User: What chemical problem does this site on the putative lichenan-specific phosphotransferase enzyme IIA component from Aerococcus christensenii pose for an antibody Fv?

Advisor: The site is largely helical and mixes greasy methionine, leucine and isoleucine side chains with polar and charged ones. A binder has to cover the first kind without burying the second unpaired. All structures and binding changes here are computed, not measured.

User: These are the sequences, numbered sequentially along each chain.

Target: MEEELLSTIMTIIMKSGQAKDACYRALQAAKKGEETATLLQEATDFMNEAHQAQTTLMSQEASGVEFKLSLLVVHAQDHLMTTLTYMDLVKELIALYEQGQIKRD

Starting Fv: VH: EVQLVESGGGLVQPGRSLRLSCTTSGFTSNFVLTSWFRQAPGKGLEWVGFIFSHDGVSTAEYAAFVKGRFTISRDDSRSIAYLQMTSLKPEDTAVYYCSRNSGVSLAFEYWGQGTLVTVSS VL: DILMTQTPLSLSVTPGQPASISCKSSQSLRLTNGITLLYWYLQKPGQSPQLLIYEASKRASGVPERFSGSGSGTDFTLKIRRVEAEDVGVYYCMQTLRLPYTFGQGTKVEIK

Predicted complex (target, then binder):
Amino acid sequence: MEEELLSTIMTIIMKSGQAKDACYRALQAAKKGEETATLLQEATDFMNEAHQAQTTLMSQEASGVEFKLSLLVVHAQDHLMTTLTYMDLVKELIALYEQGQIKRD
Amino acid sequence: EVQLVESGGGLVQPGRSLRLSCTTSGFTSNFVLTSWFRQAPGKGLEWVGFIFSHDGVSTAEYAAFVKGRFTISRDDSRSIAYLQMTSLKPEDTAVYYCSRNSGVSLAFEYWGQGTLVTVSS
Amino acid sequence: DILMTQTPLSLSVTPGQPASISCKSSQSLRLTNGITLLYWYLQKPGQSPQLLIYEASKRASGVPERFSGSGSGTDFTLKIRRVEAEDVGVYYCMQTLRLPYTFGQGTKVEIK
Repeated sequence: MEEELLSTIMTIIMKSGQAKDACYRALQAAKKGEETATLLQEATDFMNEAHQAQTTLMSQEASGVEFKLSLLVVHAQDHLMTTLTYMDLVKELIALYEQGQIKRD
Repeated sequence: EVQLVESGGGLVQPGRSLRLSCTTSGFTSNFVLTSWFRQAPGKGLEWVGFIFSHDGVSTAEYAAFVKGRFTISRDDSRSIAYLQMTSLKPEDTAVYYCSRNSGVSLAFEYWGQGTLVTVSS
Repeated sequence: DILMTQTPLSLSVTPGQPASISCKSSQSLRLTNGITLLYWYLQKPGQSPQLLIYEASKRASGVPERFSGSGSGTDFTLKIRRVEAEDVGVYYCMQTLRLPYTFGQGTKVEIK
């Protein structure tokens, strides 16, 4: 039902943003030589919540629920996918800091 | 420091218009869900409507009893949300609150002090 | 619309004793991805509402541990383990699963 669509869309955007923020904080921790695993786990947990919300949306569409495509729906999908890419890149950057291949004064 | 401040309330005659403002400060997230609620004297809380914004994409939704009469808008550059009320009725008399999520949840965690709107002949 | 029904509507409590407030919804508040969109608010006398519990059971920032929320589906409970004088006010449950967002009628908590 479209009645749940808006709540689902807002959840995707919000949880994706939370994952991105936790991942950004992990990168900042890596720059300072601090522990990163807890923050990366937070980012993963938030991303899993966003993915579950997206899976619900996709299941509703596949079952024949009619949606109105909107810029907000497209924005949610874009935010989810760009966050996934950001997290992958941050993990690579953290690896470079942990290997000592990026400047530390 | 996070702050929300409503303004623009007052006494108005039925049929007239009034615009309320909700000025926000201290928020760091661009995931913005700003809602208006109201509370008639001696009564419970009632949802009026919201505007949701993220990265320049926005949408607004309204309770049925105000649809067509109230409009919610936002000026992101000034961090101000507006509630434009038209065709006011005596039953619109209430304290109006603006409220906003923190950016870490969809919950309405932050509330202003409220502004009183009285609609009376 | 989702109807939210609170019981009791009024509660008088001796300080230090527990309090329990029930909220029942006319439909499940579980989003199909598992998140439950049920919230508890306290409005102290003369003040704006303050968030206590979000997503049925999570405490908002700064909320004392004596407050806890539980429940699933359509039946929810707010518990105050040991009521303090500052806990007086009106407690509301609210749902955000569907528009319009709706509140319970409120439960007034007073100290004996």

Each step is compared with the reference, the best design so far. What comes of light-chain N33D in CDR-L1, where Asn33 rests against target Gln52?

Advisor: Predicted affinity increases, and the substitution joins the reference. Asp33 has no steady target contact, while light-chain Leu31 gains target Thr11 and heavy-chain Thr59 loses target Leu72. The benefit may come from the loop settling differently.

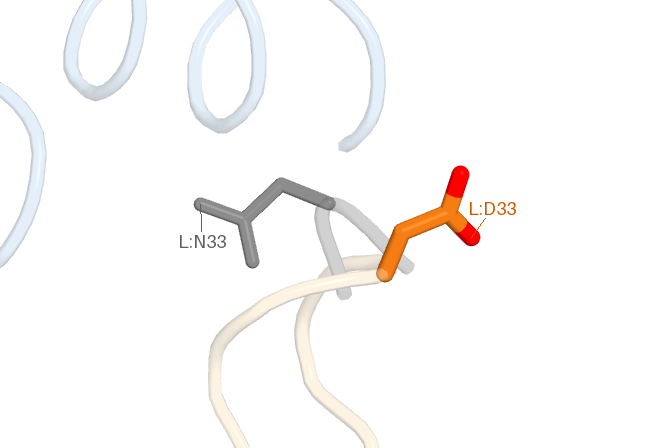
Light-chain N33D, with the old binder laid onto the new pose, the old side chain gray and the new orange; target residues, blue in these close-ups, are too distant to draw. Here and below, any dashes link polar atoms that lie close in one sampled model; only those that persist from model to model count as bonds in the text.

User: Heavy-chain Phe50 in CDR-H2 lies against target Leu6 and Met10. What does F50W do?

Advisor: It scores far below the reference. The complex cannot be modelled with confidence, so the new contacts are unknown. The larger indole may not fit this hydrophobic spot.

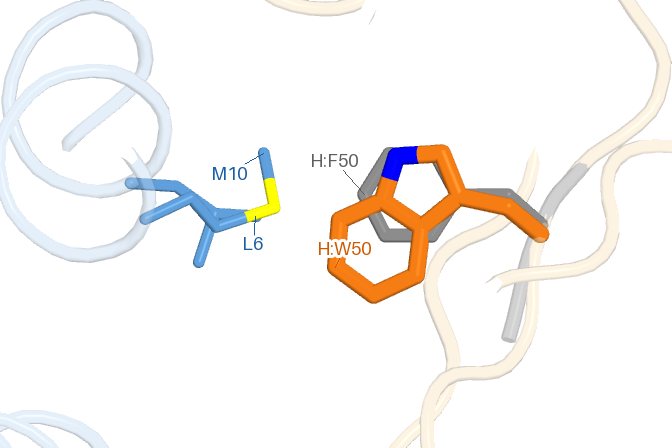
Heavy-chain F50W laid onto the earlier design's pose, with target Leu6 and Met10.

User: And light-chain L37Y, where the CDR-L1 leucine only grazes target Ser7?

Advisor: It is predicted to be very harmful. No reliable binding arrangement emerges, though crowding by the tyrosine ring is a plausible cause.

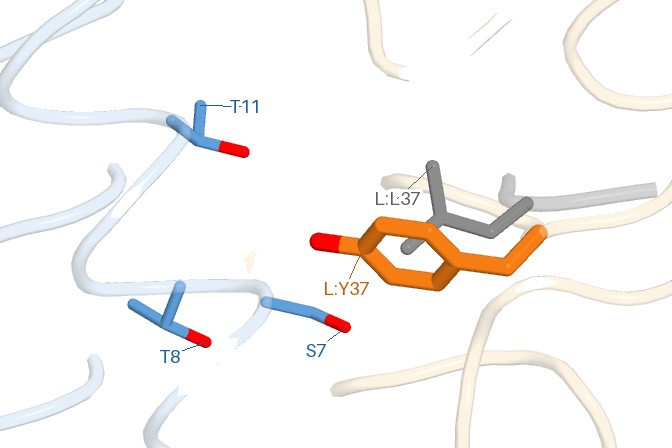
Light-chain L37Y with target Ser7, Thr8 and Thr11.

User: Heavy-chain Leu33 in CDR-H1 touches target Met10. How does L33F fare?

Advisor: Predicted affinity decreases sharply, and the Fv's placement is again uncertain. Phenylalanine is still hydrophobic, so size or shape is the likelier problem.

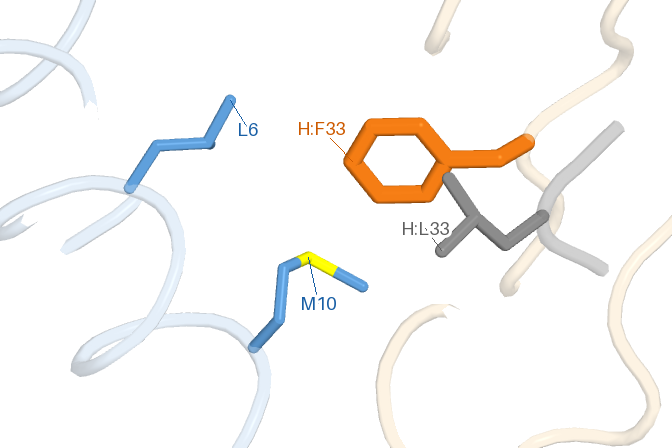
Heavy-chain L33F with target Leu6 and Met10.

User: What about heavy-chain V104H in CDR-H3? Val104 has a backbone hydrogen bond with target Gln18.

Advisor: The variant is predicted to bind more weakly and is set aside. His104 keeps that bond, while heavy-chain Glu61 loses target Leu6. The ring may shift the fit, but the contacts give no clear cause.

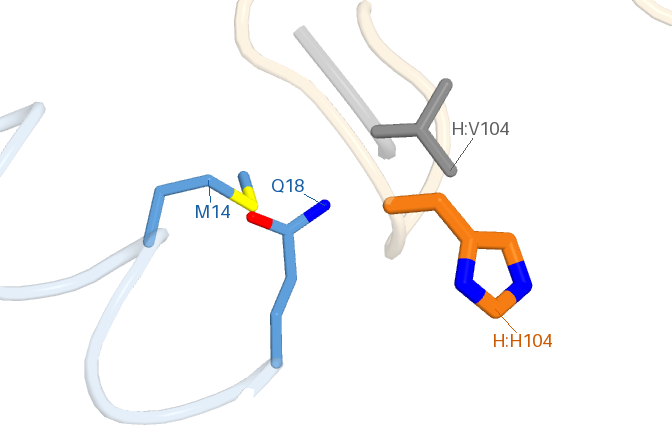
Heavy-chain V104H with target Met14 and Gln18.

User: Light-chain Gly34 in CDR-L1 just brushes target Gln52. What happens with G34S?

Advisor: It scores above the reference and is carried forward with light-chain N33D. Ser34 hydrogen-bonds to target Gln52. A small hydroxyl suits that amide, and replacing glycine may also steady the loop.

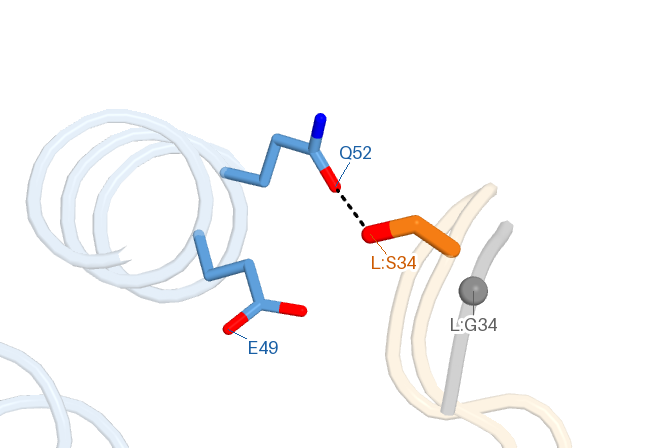
Light-chain G34S with target Glu49 and Gln52.

User: Heavy-chain Val104 now leans on target Gln18 and has a backbone hydrogen bond with target Lys15. What does V104N do?

Advisor: Predicted affinity is about unchanged, so valine stays. Asn104 makes a backbone bond with target Gln18 instead, while heavy-chain Leu106 loses target Ser7 and light-chain Ile35 loses target Glu49. Together with the histidine result, this suggests that a compact side chain matters more than polarity.

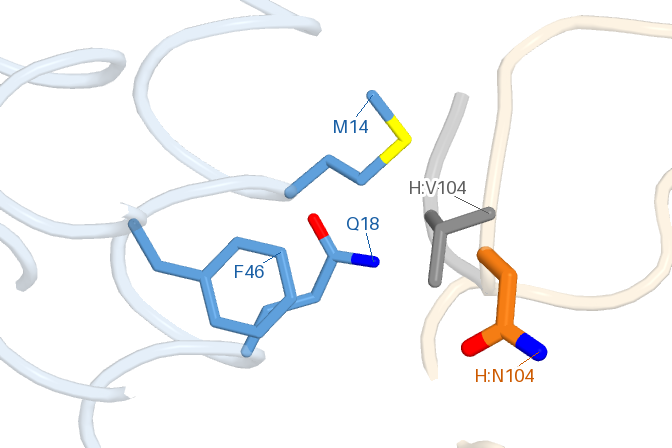
Heavy-chain V104N with target Met14, Gln18 and Phe46.

User: Heavy-chain His54 in CDR-H2 contacts target Ile13, His75 and His79, with hydrogen bonds to His75. How does H54F compare?

Advisor: It scores level with the reference, which keeps histidine. Phe54 touches the same residues without the hydrogen bonds, so ring packing may be what counts here.

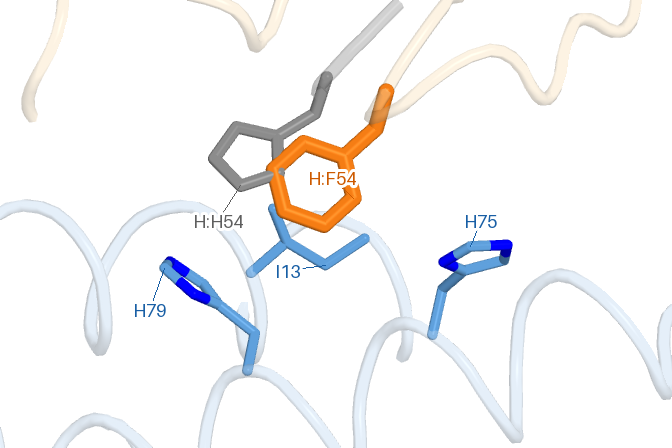
Heavy-chain H54F with target Ile13, His75 and His79.

User: And heavy-chain G103L, where the CDR-H3 glycine skims target Met14 and Gln18?

Advisor: It is predicted to be harmless but no improvement, and is not kept. Leu103 is equally peripheral, and contacts elsewhere come and go. The added bulk apparently finds nothing to fill.

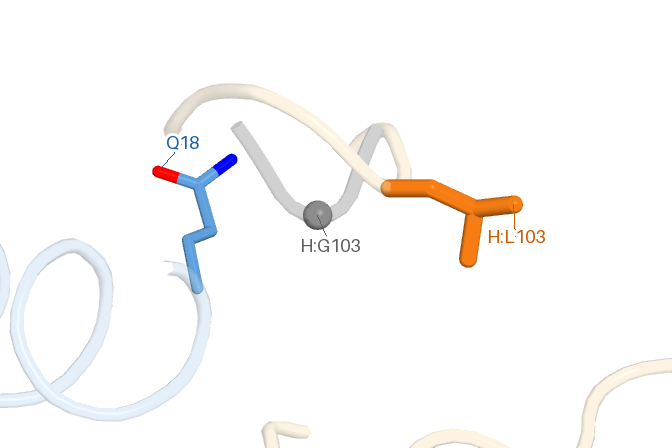
Heavy-chain G103L with target Gln18.

User: Light-chain Leu31 in CDR-L1 sits against target Thr8 and Thr11 and has a backbone hydrogen bond with target Thr56. What follows from L31N?

Advisor: The Fv is predicted to bind much more weakly. Asn31 holds no steady contact, and light-chain Thr32 loses target Gln52, although light-chain Asp33 gains a hydrogen bond to target Thr56. Leucine probably anchors the loop against the threonine methyl groups, which an amide does poorly.

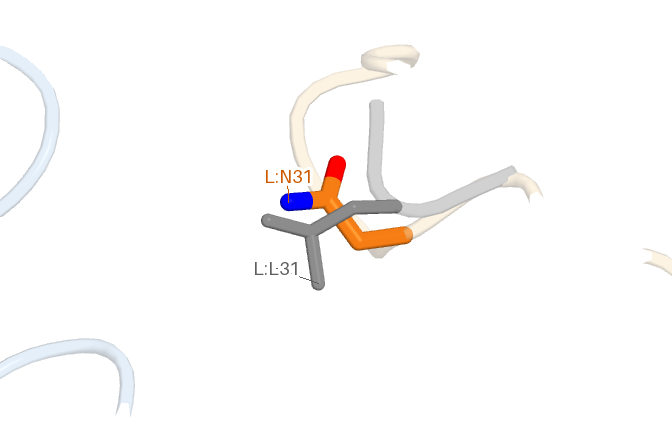
Light-chain L31N, with the old binder laid onto the new pose and no target residue near enough to draw.

User: Heavy-chain Val57 in CDR-H2 covers target Leu72 and His75. What about V57N?

Advisor: Predicted affinity holds steady, and the reference stands. Asn57 only grazes target His75, while heavy-chain Val104 gains target Phe46 and light-chain Leu97 gains target Glu4. Either valine contributes little or those gains compensate.

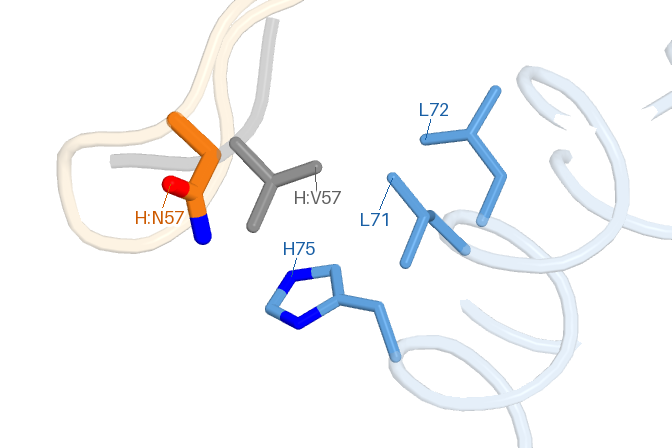
Heavy-chain V57N with target Leu71, Leu72 and His75.

User: Light-chain Leu97 in CDR-L3 has a backbone hydrogen bond with target Ser7. What does L97R change?

Advisor: It scores about the same, so leucine remains. Arg97 preserves the bond, which probably depends little on the side chain.

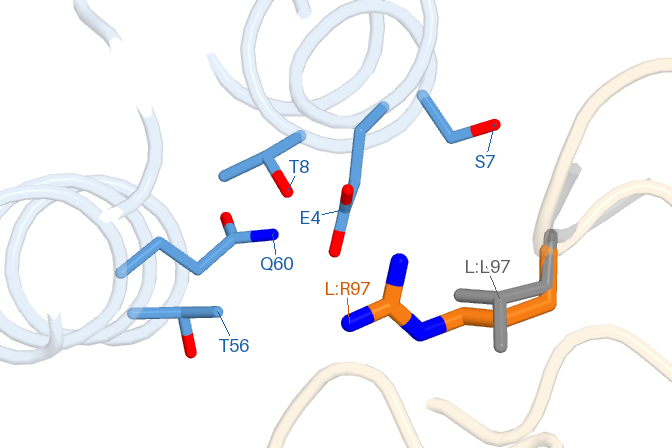
Light-chain L97R with target Glu4, Ser7, Thr8, Thr56 and Gln60.

User: And heavy-chain D55W, where the CDR-H2 aspartate rests on target His75?

Advisor: It is predicted to be neutral and is not adopted. Trp55 also rests there, while heavy-chain His54 trades its backbone bond with target His75 for a hydrogen bond to target His79. Tolerance of such different residues suggests a roomy edge.

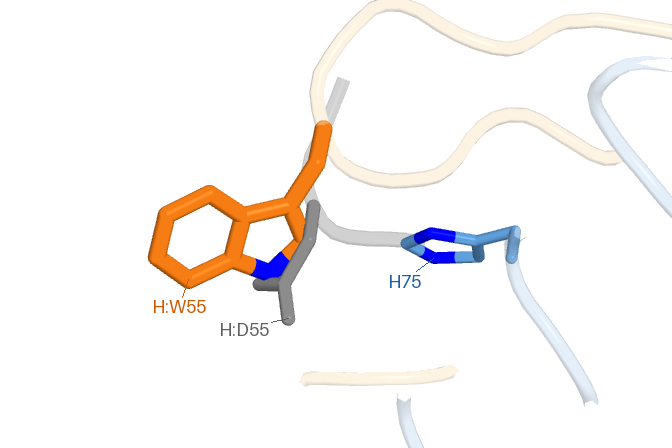
Heavy-chain D55W with target His75.

User: Heavy-chain Phe108 in CDR-H3 has no steady target contact. What comes of F108E?

Advisor: The substitution is predicted to be helpful and enters the reference. Glu108 has no steady contact either. Heavy-chain Thr59 regains target Leu72, and heavy-chain Val104 loses its backbone bond with target Lys15. These shifts do not explain the gain, which may involve loop shape or charge.

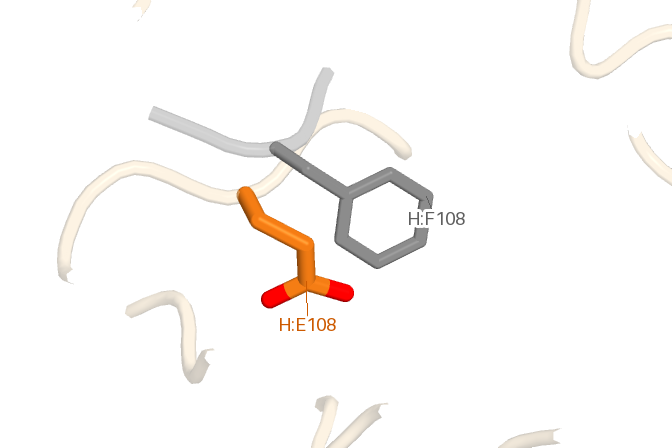
Heavy-chain F108E, with no target residue near enough to draw.

User: Heavy-chain Leu106 in CDR-H3 lies against target Ser7, Met10 and Met14. How does L106S fare?

Advisor: This variant is predicted to bind more tightly and becomes the reference. Ser106 hydrogen-bonds to target Gln18, and heavy-chain Val104 reaches target Asp21. A smaller residue may let the loop settle further along the helix.

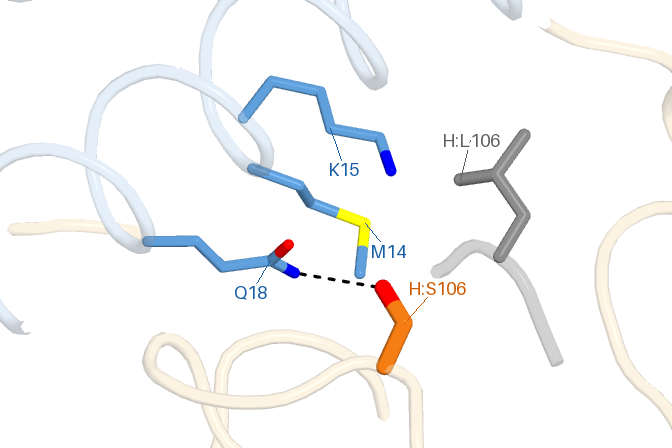
Heavy-chain L106S, with the old binder laid onto the new pose, and target Met14, Lys15 and Gln18.

User: What about heavy-chain S106P, given the serine's hydrogen bond with target Gln18?

Advisor: Predicted affinity hardly moves, and serine stays. Pro106 nestles against target Gln18 and Phe46 without that bond. The advantage over leucine may therefore owe more to compactness than to the hydroxyl.

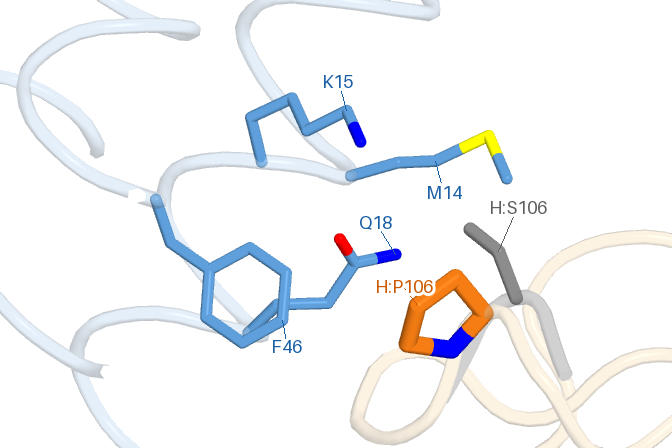
Heavy-chain S106P with target Met14, Lys15, Gln18 and Phe46.

User: Light-chain Leu97 now touches target Glu4 besides keeping its backbone bond with target Ser7. What does L97R do in this setting?

Advisor: Again it scores level and is not kept. Arg97 adds a salt bridge with target Glu4 and another hydrogen bond to target Ser7, but light-chain Thr96 loses its backbone bond to that serine. That loss and the cost of stripping water from the charges may cancel the gain.

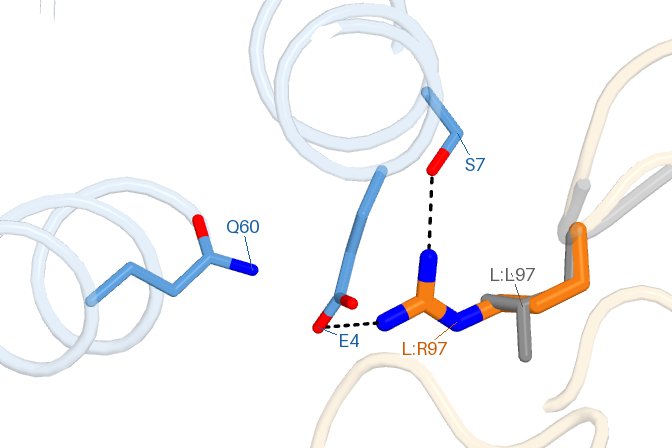
Light-chain L97R with target Glu4, Ser7 and Gln60.

User: Heavy-chain Phe52 in CDR-H2 contacts target Met10, Ile13, Met14 and Leu72. What happens with F52Y?

Advisor: Predicted affinity decreases greatly, so phenylalanine stays. Tyr52 hydrogen-bonds to target His75 but loses target Met14. Heavy-chain Phe50 loses target Met10, and heavy-chain His54 loses target Ile13 and its backbone bond with target His75. The hydroxyl seems to unsettle a close-fitting hydrophobic cluster.

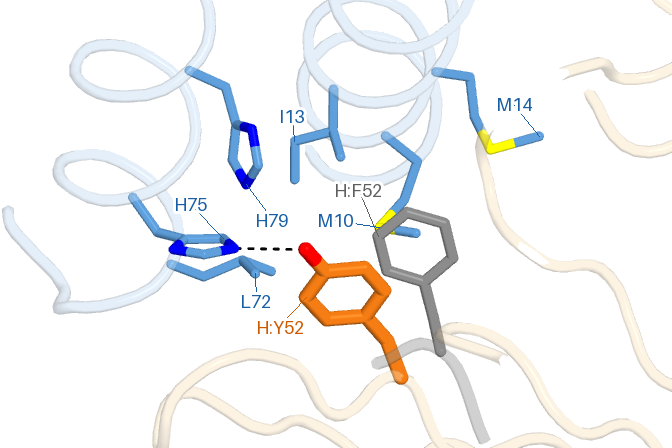
Heavy-chain F52Y with target Met10, Ile13, Met14, Leu72, His75 and His79.

User: Which design comes out best?

Advisor: The one with light-chain N33D+G34S and heavy-chain L106S+F108E. It scores far above the start, and its interface is modelled with confidence.

Final Fv: VH: EVQLVESGGGLVQPGRSLRLSCTTSGFTSNFVLTSWFRQAPGKGLEWVGFIFSHDGVSTAEYAAFVKGRFTISRDDSRSIAYLQMTSLKPEDTAVYYCSRNSGVSSAEEYWGQGTLVTVSS VL: DILMTQTPLSLSVTPGQPASISCKSSQSLRLTDSITLLYWYLQKPGQSPQLLIYEASKRASGVPERFSGSGSGTDFTLKIRRVEAEDVGVYYCMQTLRLPYTFGQGTKVEIK

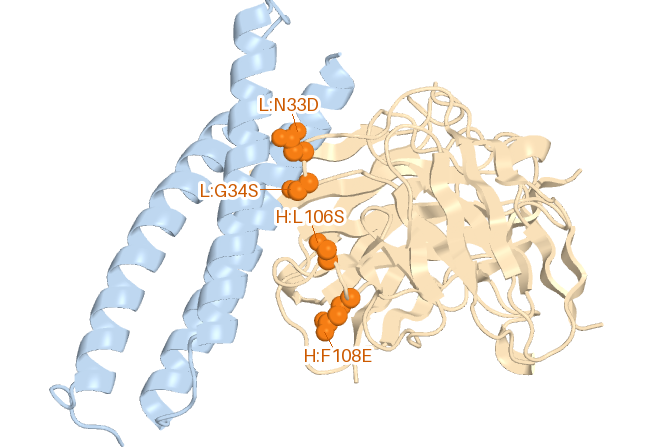
The whole final complex, with the target pale blue, the binder pale orange and the side chains that differ from the start as orange spheres.

User: What does this target want from a binder?

Advisor: The predictions favor phenylalanines at heavy-chain 50 and 52 over the target's hydrophobic patch of Met10, Ile13, Met14 and Leu72, with leucine kept at heavy-chain 33. Either histidine or phenylalanine serves at heavy-chain 54, beside target His75 and His79.

On the light chain, they favor Leu31 against target Thr8 and Thr11, aspartate at 33, and Ser34 bonding to target Gln52. CDR-L3 holds target Ser7 through backbone bonds. In CDR-H3, compact residues are preferred at heavy-chain 104 and 106, near target Gln18 and Asp21, and glutamate at 108 is favored for unclear reasons. Heavy-chain 55, 57 and 103 and light-chain 97 tolerate the substitutions tried without predicted gain.

The predictions argue against bulkier aromatics at heavy-chain 33 and 50 or light-chain 37, histidine at heavy-chain 104, a hydroxyl on the ring at heavy-chain 52, and asparagine at light-chain 31. An extra hydrogen bond or salt bridge appears to be worth little if it disturbs the fit around it.